A leucine on one of the target's helices lay at the centre of the site, where the three CDR loops of the starting nanobody (VHH) converged. The target was a YdeI/OmpD-associated family protein, or possibly one domain of it, from an unclassified Chryseobacterium. All structures were modelled, and every effect on binding is a prediction drawn from them rather than a measurement.

Target sequence: GVTLKKAAPTKTEIAVPDEFQNVLDLNKKALDIFQNASPSFRKEYINWIMEAKTETTRNKRMEQAIEWISEGKGRNWKYEKKK

Starting nanobody: EVQLQASGGGLVQAGGSLRLSCAASGRISSNARIAWFRQAPGKEREFVTAILWSNGFTSYTDSVKGRFTISRDNAKNTVYLEMNSLKPEDTAVYYCATSRPGKRVIVDELEGYGYWGQGTQVTVSS

In silico complex, binder last:
């Protein structure tokens, strides 16, 4: 017989800060896209938001993140060159 | 423990405005979400809008976007709902509620709101 192995949970990504998780939870579309995106997609947004030096900047980055995530856009979509 | 008191309802003609208040007694957690729900006769209670207590981020159901505005006054422990361009279909009992401590709440999930105020009746006549 085949023994079903129960895999231990593995953290392959940094945790979403509660502040950003709460904002994501207000927007079902952004939340769904964010949860199903790659670990690098999520990490780039989390790092960008948390690098903000002021609460005002952090809030602006979260607002922008929700808009871009809802459109399926990564953090650097505007600045990425094709090729 | 938090107790919520909603007020400001009334009778108004279509196109009119009302401002609802939700005053909290007791401590509101920094992670709390304050939301307005409404229930028309014979219908299920439905989500209207929410605000995050700590940073003021908001969400609105589609039918009220551009007409309703939620706001907070942290100093007064109060959340407001400014309702403009009211329609007969906005007629309902309006309830304010706050999220349970330590529980994530996805925008319109009733089960995540553990503290509820008494409702205030809003009636919009044509």
């Amino acid at each position: 017989g085949v023994t079903l192995k129960k895999a231990a949970p593995t953290k392959t990504e940094i945790a979403v800060p509660d502040e950003f998780q709460n904002v994501l939870d207000l927007n079902k579309k952004a939340l769904d896209i964010f949860q199903n995106a790659s670990p690098s997609f999520r990490k780039e947004y989390i790092n960008w938001i948390m690098e903000a030096k002021t609460e005002t900047t952090r809030n602006k980055r979260m607002e922008q993140a929700i808009e871009w995530i809802s459109e399926g856009k990564g953090r650097n979509w505007k600045y990425e060159k094709k090729k | 423990e938090v107790q919520l008191q909603a007020s400001g309802g009334g009778l108004v003609q279509a196109g009119g405005s009302l401002r609802l208040s939700c005053a909290a007694s007791g401590r509101i957690s920094s992670n709390a979400r304050i939301a307005w729900f409404r229930q028309a006769p014979g219908k299920e209670r439905e989500f209207v809008t929410a605000i995050l207590w700590s940073n003021g981020f908001t969400s609105y159901t589609d039918s009220v976007k551009g007409r309703f505005t939620i706001s907070r006054d942290n100093a007064k422990n109060t959340v407001y709902l400014e309702m403009n361009s009211l329609k007969p279909e906005d007629t309902a009992v309006y309830y304010c509620a706050t999220s349970r401590p330590g529980k994530r709440v996805i925008v319109d999930e009733l089960e995540g709101y553990g503290y509820w105020g008494q409702g205030t009746q809003v009636t919009v006549s044509s």

Residues are numbered sequentially along each chain, without an antibody numbering scheme. The central leucine was target L26. Each trial was compared with the parent, the best design up to that point.

## Trial 1: F57→V

F57→V, in CDR2, yielded a much looser predicted binder. The phenylalanine had packed against target V23, N59, M62 and E63, whereas the valine variant could not be placed reliably. A short side chain probably could not span this patch.

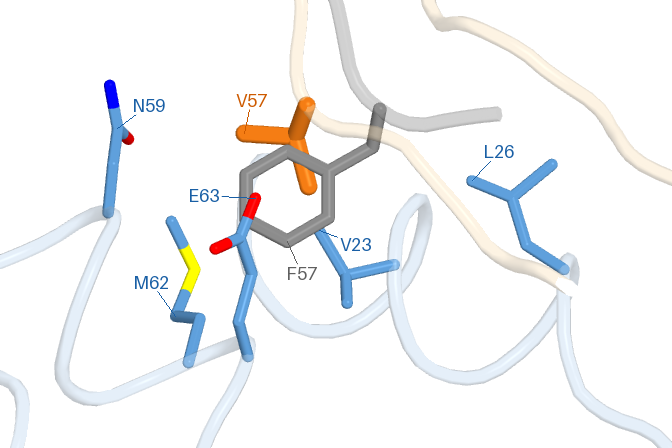
F57→V beside target V23, N59, M62 and E63, with the old side chain in gray, the new one in orange and target residues in blue. Here and below, any dashes link polar atoms that lie close in one sampled model; the discussion ignores those that don't recur across predictions.

## Trial 2: L52→A

Upon L52→A, also in CDR2, the complex was predicted to form less readily. Leucine had rested on target N22, V23 and L26, but alanine only grazed N22 and L26, suggesting a loss of useful nonpolar packing.

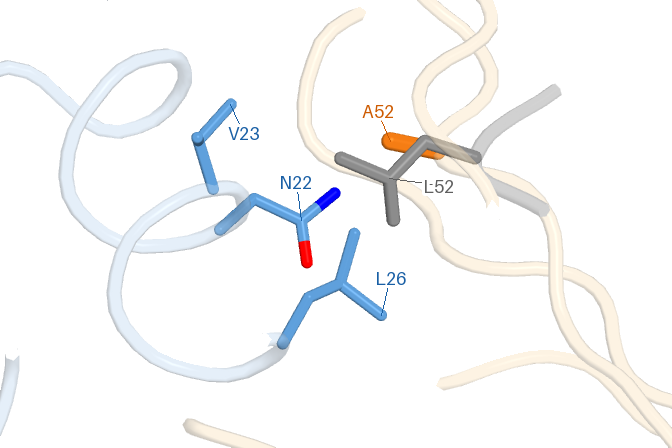
L52→A with target N22, V23 and L26.

## Trial 3: F57→W

Applied to the parent, F57→W strongly disfavored predicted binding. No dependable pose replaced the packing on target V23, N59, M62 and E63. Aromatic character alone was apparently insufficient, and the larger indole may have fitted poorly.

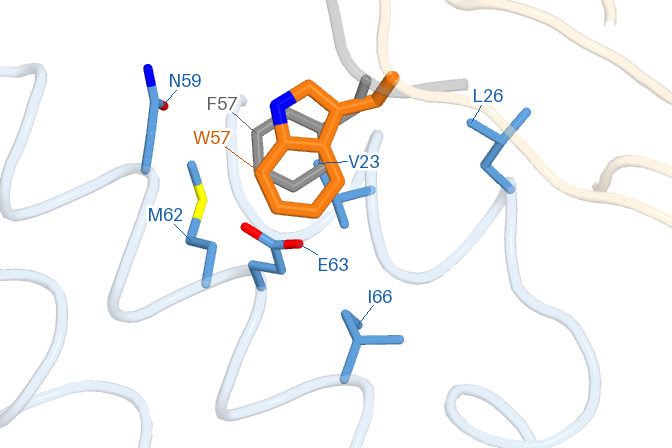
F57→W among target V23, N59, M62, E63 and I66.

## Trial 4: F57→L and S59→D

The variant carrying F57→L and S59→D was predicted to bind far less strongly than the parent. In CDR2, S59 had packed on target L26 and hydrogen-bonded to its backbone, near the patch covered by F57. The variant's pose was uncertain, and losing the ring could not be separated from adding the charge.

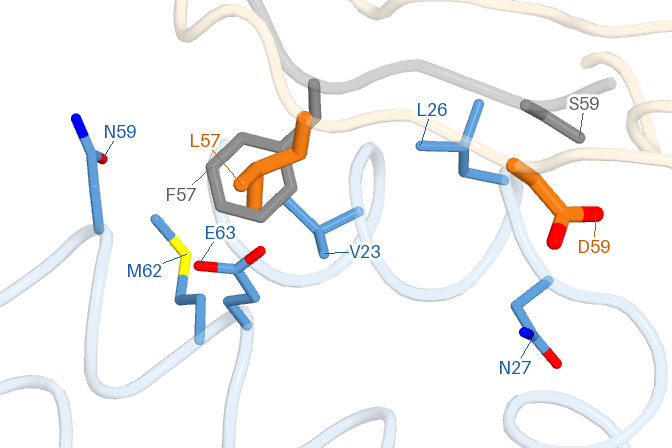
F57→L and S59→D near target V23, L26, N59 and M62.

## Trial 5: L52→N and R104→H

With L52→N and R104→H, predicted binding deteriorated sharply. In CDR3, R104 had packed on target Q21 and D25 and formed a salt bridge with D25. Histidine is shorter and mostly neutral, while asparagine put a polar group where L52 had met target V23 and L26. Either could have contributed, and no credible pose emerged.

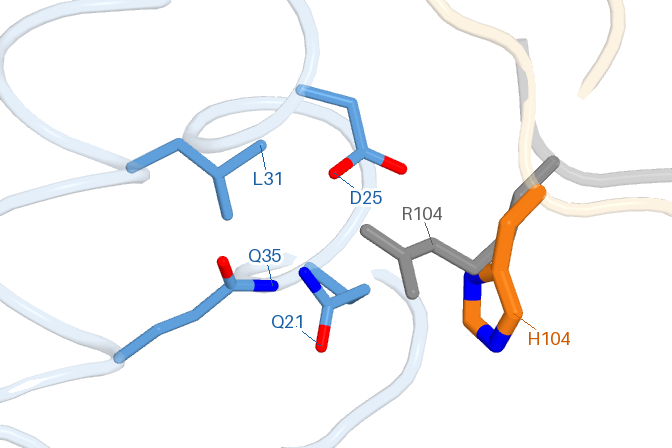
R104→H, laid onto the parent's pose, near target Q21 and D25.

## Trial 6: N31→L

N31→L, in CDR1, yielded a tighter predicted binder. Asparagine had only brushed target N22. Leucine packed against target D18, and its backbone hydrogen-bonded to N22, so the gain plausibly came from seating the loop more closely. This variant became the parent.

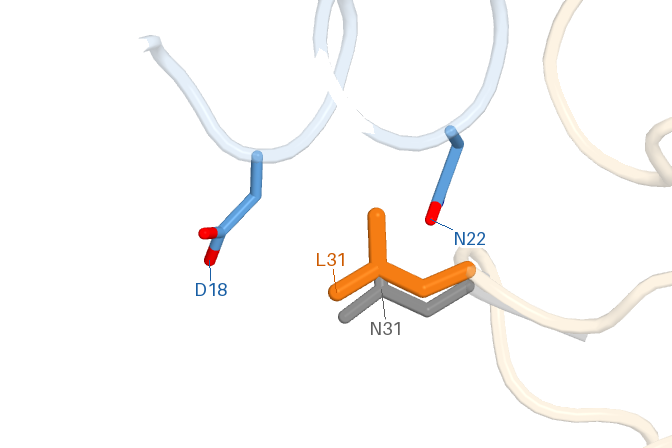
N31→L beside target D18 and N22.

## Trial 7: R33→Q

Upon R33→Q, in CDR1, the modelled complex formed more readily. Both residues packed on target L26, and a neutral amide may have suited that nonpolar neighbour better than a charge. Elsewhere, binder D108 gained packing on target K28 and binder I106 lost its packing on target D25. The substitution was carried forward.

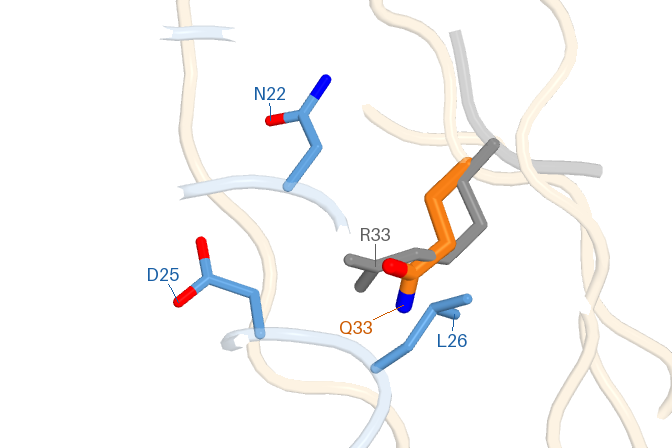
R33→Q with target N22, D25 and L26.

## Trial 8: I106→K and V107→K

Together, I106→K and V107→K in CDR3 strongly disfavored predicted binding. I106 had packed on target K28 and L31, but lysine kept only L31, and binder D108 also lost its packing on K28. K107 preserved valine's backbone hydrogen bond with target D25 and its packing on L26. Repulsion from K28 was a possible cause, although neither lysine was tested alone.

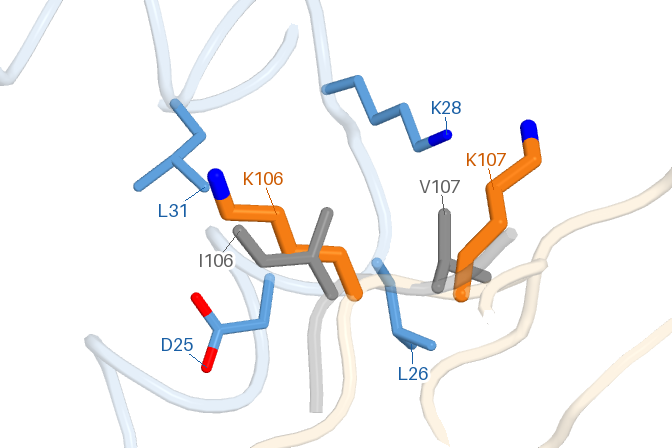
I106→K and V107→K near target D25, L26, K28 and L31.

## Trial 9: I106→N

The I106→N variant was expected to bind much less strongly than the parent. Packing on target K28 and L31 gave way to glancing contact with D25 and L31. A polar amide was presumably a poor partner for the leucine and the aliphatic stem of the lysine.

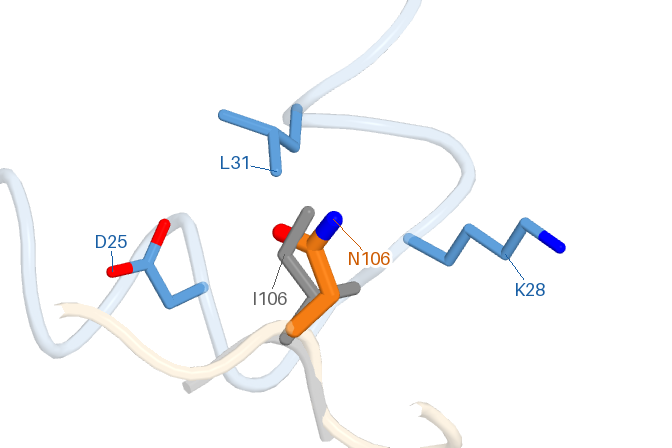
I106→N with target D25, K28 and L31.

## Trial 10: R104→W

With R104→W, predicted binding fell steeply. Tryptophan kept the packing on target Q21 and extended it to D18 and N22, while binder N55 gained a hydrogen bond to target E19. The broader contact apparently did not compensate for losing the salt bridge with D25.

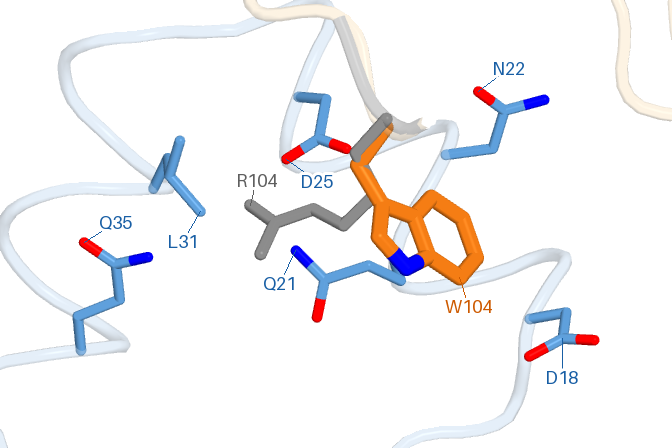
R104→W among target D18, Q21, N22 and D25.

## Trial 11: R104→I and I106→L

R104→I with I106→L yielded a far looser predicted binder, whose placement remained unresolved. Isoleucine could not pair with target D25, and leucine shifted the branch point of the side chain that had packed on target K28 and L31. Their individual effects could not be distinguished.

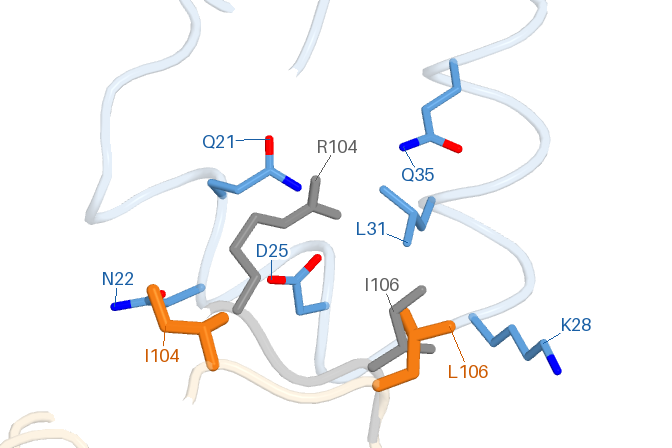
R104→I and I106→L near target Q21, D25, K28 and L31.

## Trial 12: R104→E

Upon R104→E, the complex was predicted to form much less readily, and no trustworthy pose was found. Charge reversal would have replaced the salt bridge with repulsion from target D25, on a helix that also carried the acidic D18 and E19.

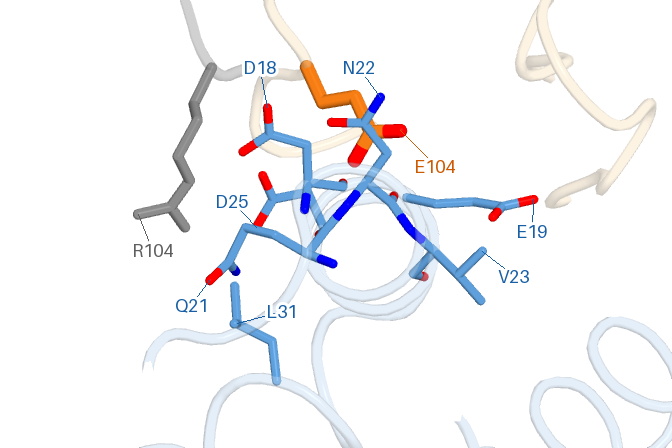
R104→E, laid onto the parent's pose, near target D18, E19, Q21 and D25.

## Trial 13: R104→N

Applied to the parent, R104→N disfavored predicted binding, though less severely than the preceding substitutions at this position. Asparagine made only marginal contact with target Q21 and D25. It was seemingly easier to accommodate, but lacked arginine's reach and charge.

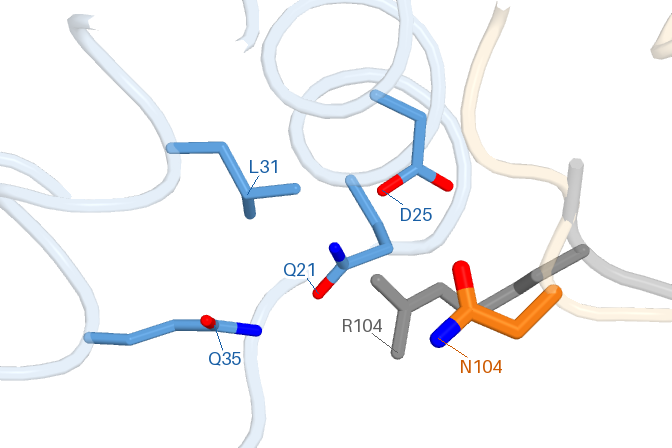
R104→N beside target Q21 and D25.

## Trial 14: I106→F

The I106→F variant bound far less strongly than the parent in the prediction. The ring packed on target D25 and L31 instead of K28 and L31, and binder V107 lost its backbone hydrogen bond with D25. The extra bulk may have displaced the neighbouring main chain.

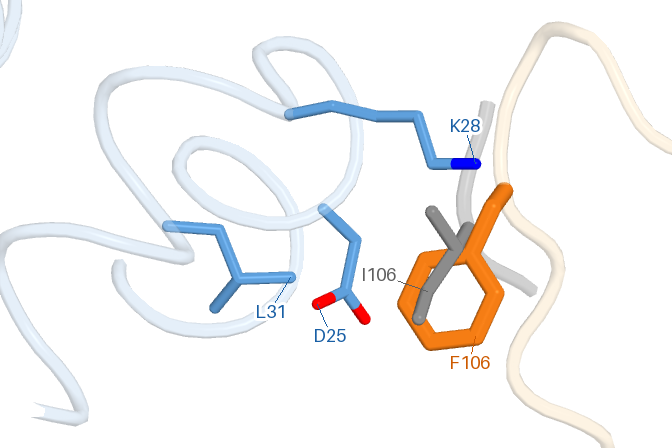
I106→F with target D25, K28 and L31.

## Trial 15: L52→I and I106→V

With L52→I and I106→V, predicted binding remained about the same. I52 still packed on target N22, V23 and L26, V106 still reached target K28 and L31, and binder Q33 gained a hydrogen bond to N22. Similar aliphatic side chains thus appeared tolerable as a pair, but the parent was retained.

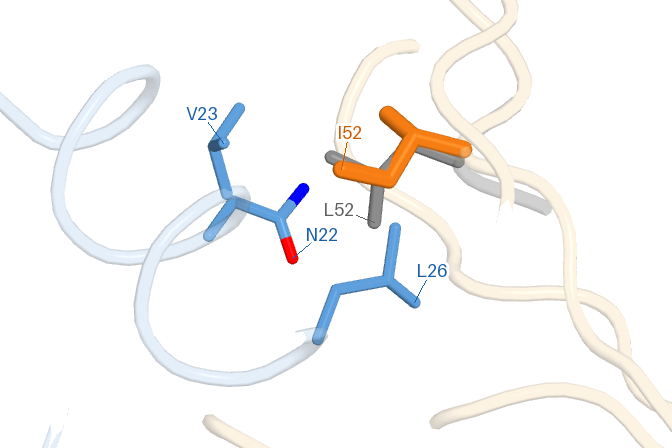
L52→I against target N22, V23 and L26.

## Trial 16: L31→F and V105→P

The binder substitutions L31→F and V105→P yielded a much looser predicted complex. Phenylalanine packed on target N22 but lost leucine's packing on D18 and the backbone hydrogen bond to N22. Proline, like valine, scarcely reached target D25, although it may have constrained CDR3. Neither substitution could be singled out.

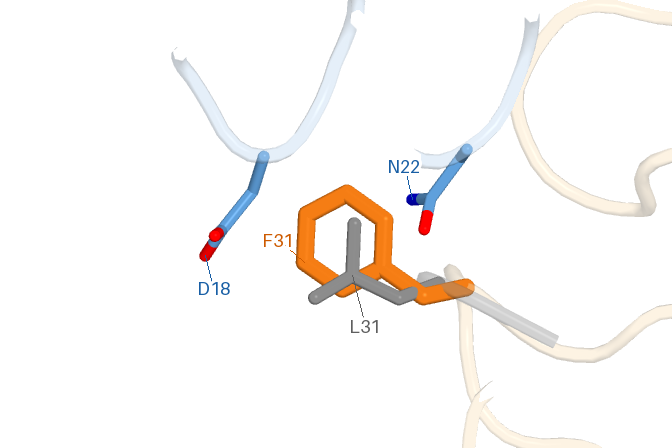
Binder L31→F beside target D18 and N22.

## Trial 17: L52→M and R104→F

Upon L52→M and R104→F, the complex was predicted to form far less readily and could not be modelled with confidence. Phenylalanine offered no charge to target D25, while methionine put an unbranched, flexible chain where leucine had packed on target N22, V23 and L26. The lost salt bridge might have sufficed, leaving methionine's effect unknown.

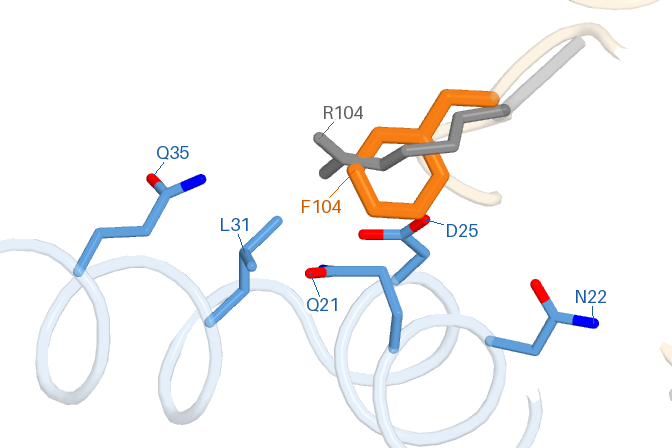
R104→F, laid onto the parent's pose, near target Q21, N22 and D25.

## Trial 18: D108→G and E111→L

Applied together in CDR3, D108→G and E111→L favored predicted binding. Glycine gave up the aspartate's packing and salt bridge with target K28, and position 111 made no stable target contact before or after. Binder V107 gained packing on target D25. The contacts did not readily explain the gain, which might have reflected altered loop conformation or the removal of negative charge near an acidic helix. Both substitutions were kept.

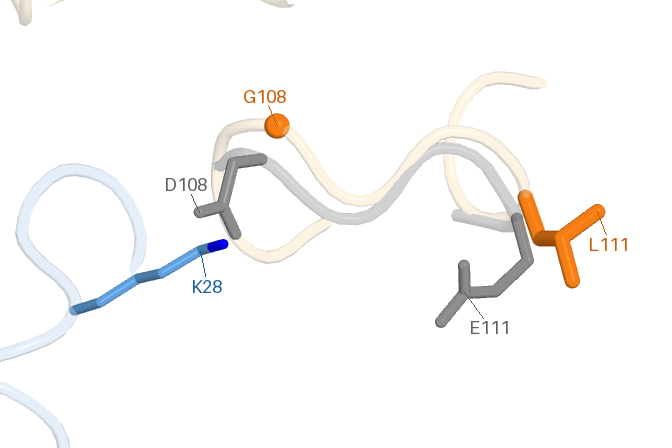
D108→G and E111→L with target K28.

## The final design

The best design overall combined N31→L, R33→Q, D108→G and E111→L. It was predicted to bind far better than the starting nanobody, with a confidently modelled interface.

Final nanobody: EVQLQASGGGLVQAGGSLRLSCAASGRISSLAQIAWFRQAPGKEREFVTAILWSNGFTSYTDSVKGRFTISRDNAKNTVYLEMNSLKPEDTAVYYCATSRPGKRVIVGELLGYGYWGQGTQVTVSS

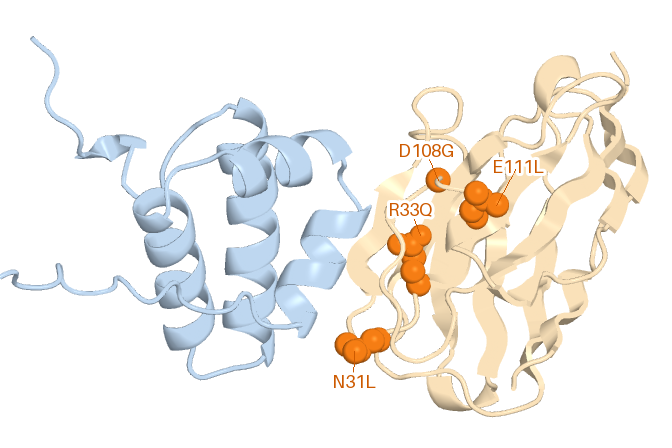
The final complex, with the target in pale blue, the binder in pale orange and side chains that differ from the start as orange spheres.

The predictions favored a binder that covered the nonpolar patch around target V23 and L26 and paired a positive charge with D25. In CDR2, this meant phenylalanine at 57 and a medium-sized branched aliphatic residue at 52, with S59 hydrogen-bonded to the L26 backbone. In CDR1, leucine at 31 was preferred against target D18, and glutamine over arginine at 33. In CDR3, arginine at 104 outperformed every alternative tried, while isoleucine, or probably valine, suited 106. The backbone of V107 bonded to target D25 and K28 in the final model. The salt bridge from 108 to K28 appeared dispensable, at least alongside E111→L.

The changes to avoid, by the same predictions, were a smaller or larger side chain at 57, truncation at 52, loss of the arginine at 104, and polar or bulky residues at 106.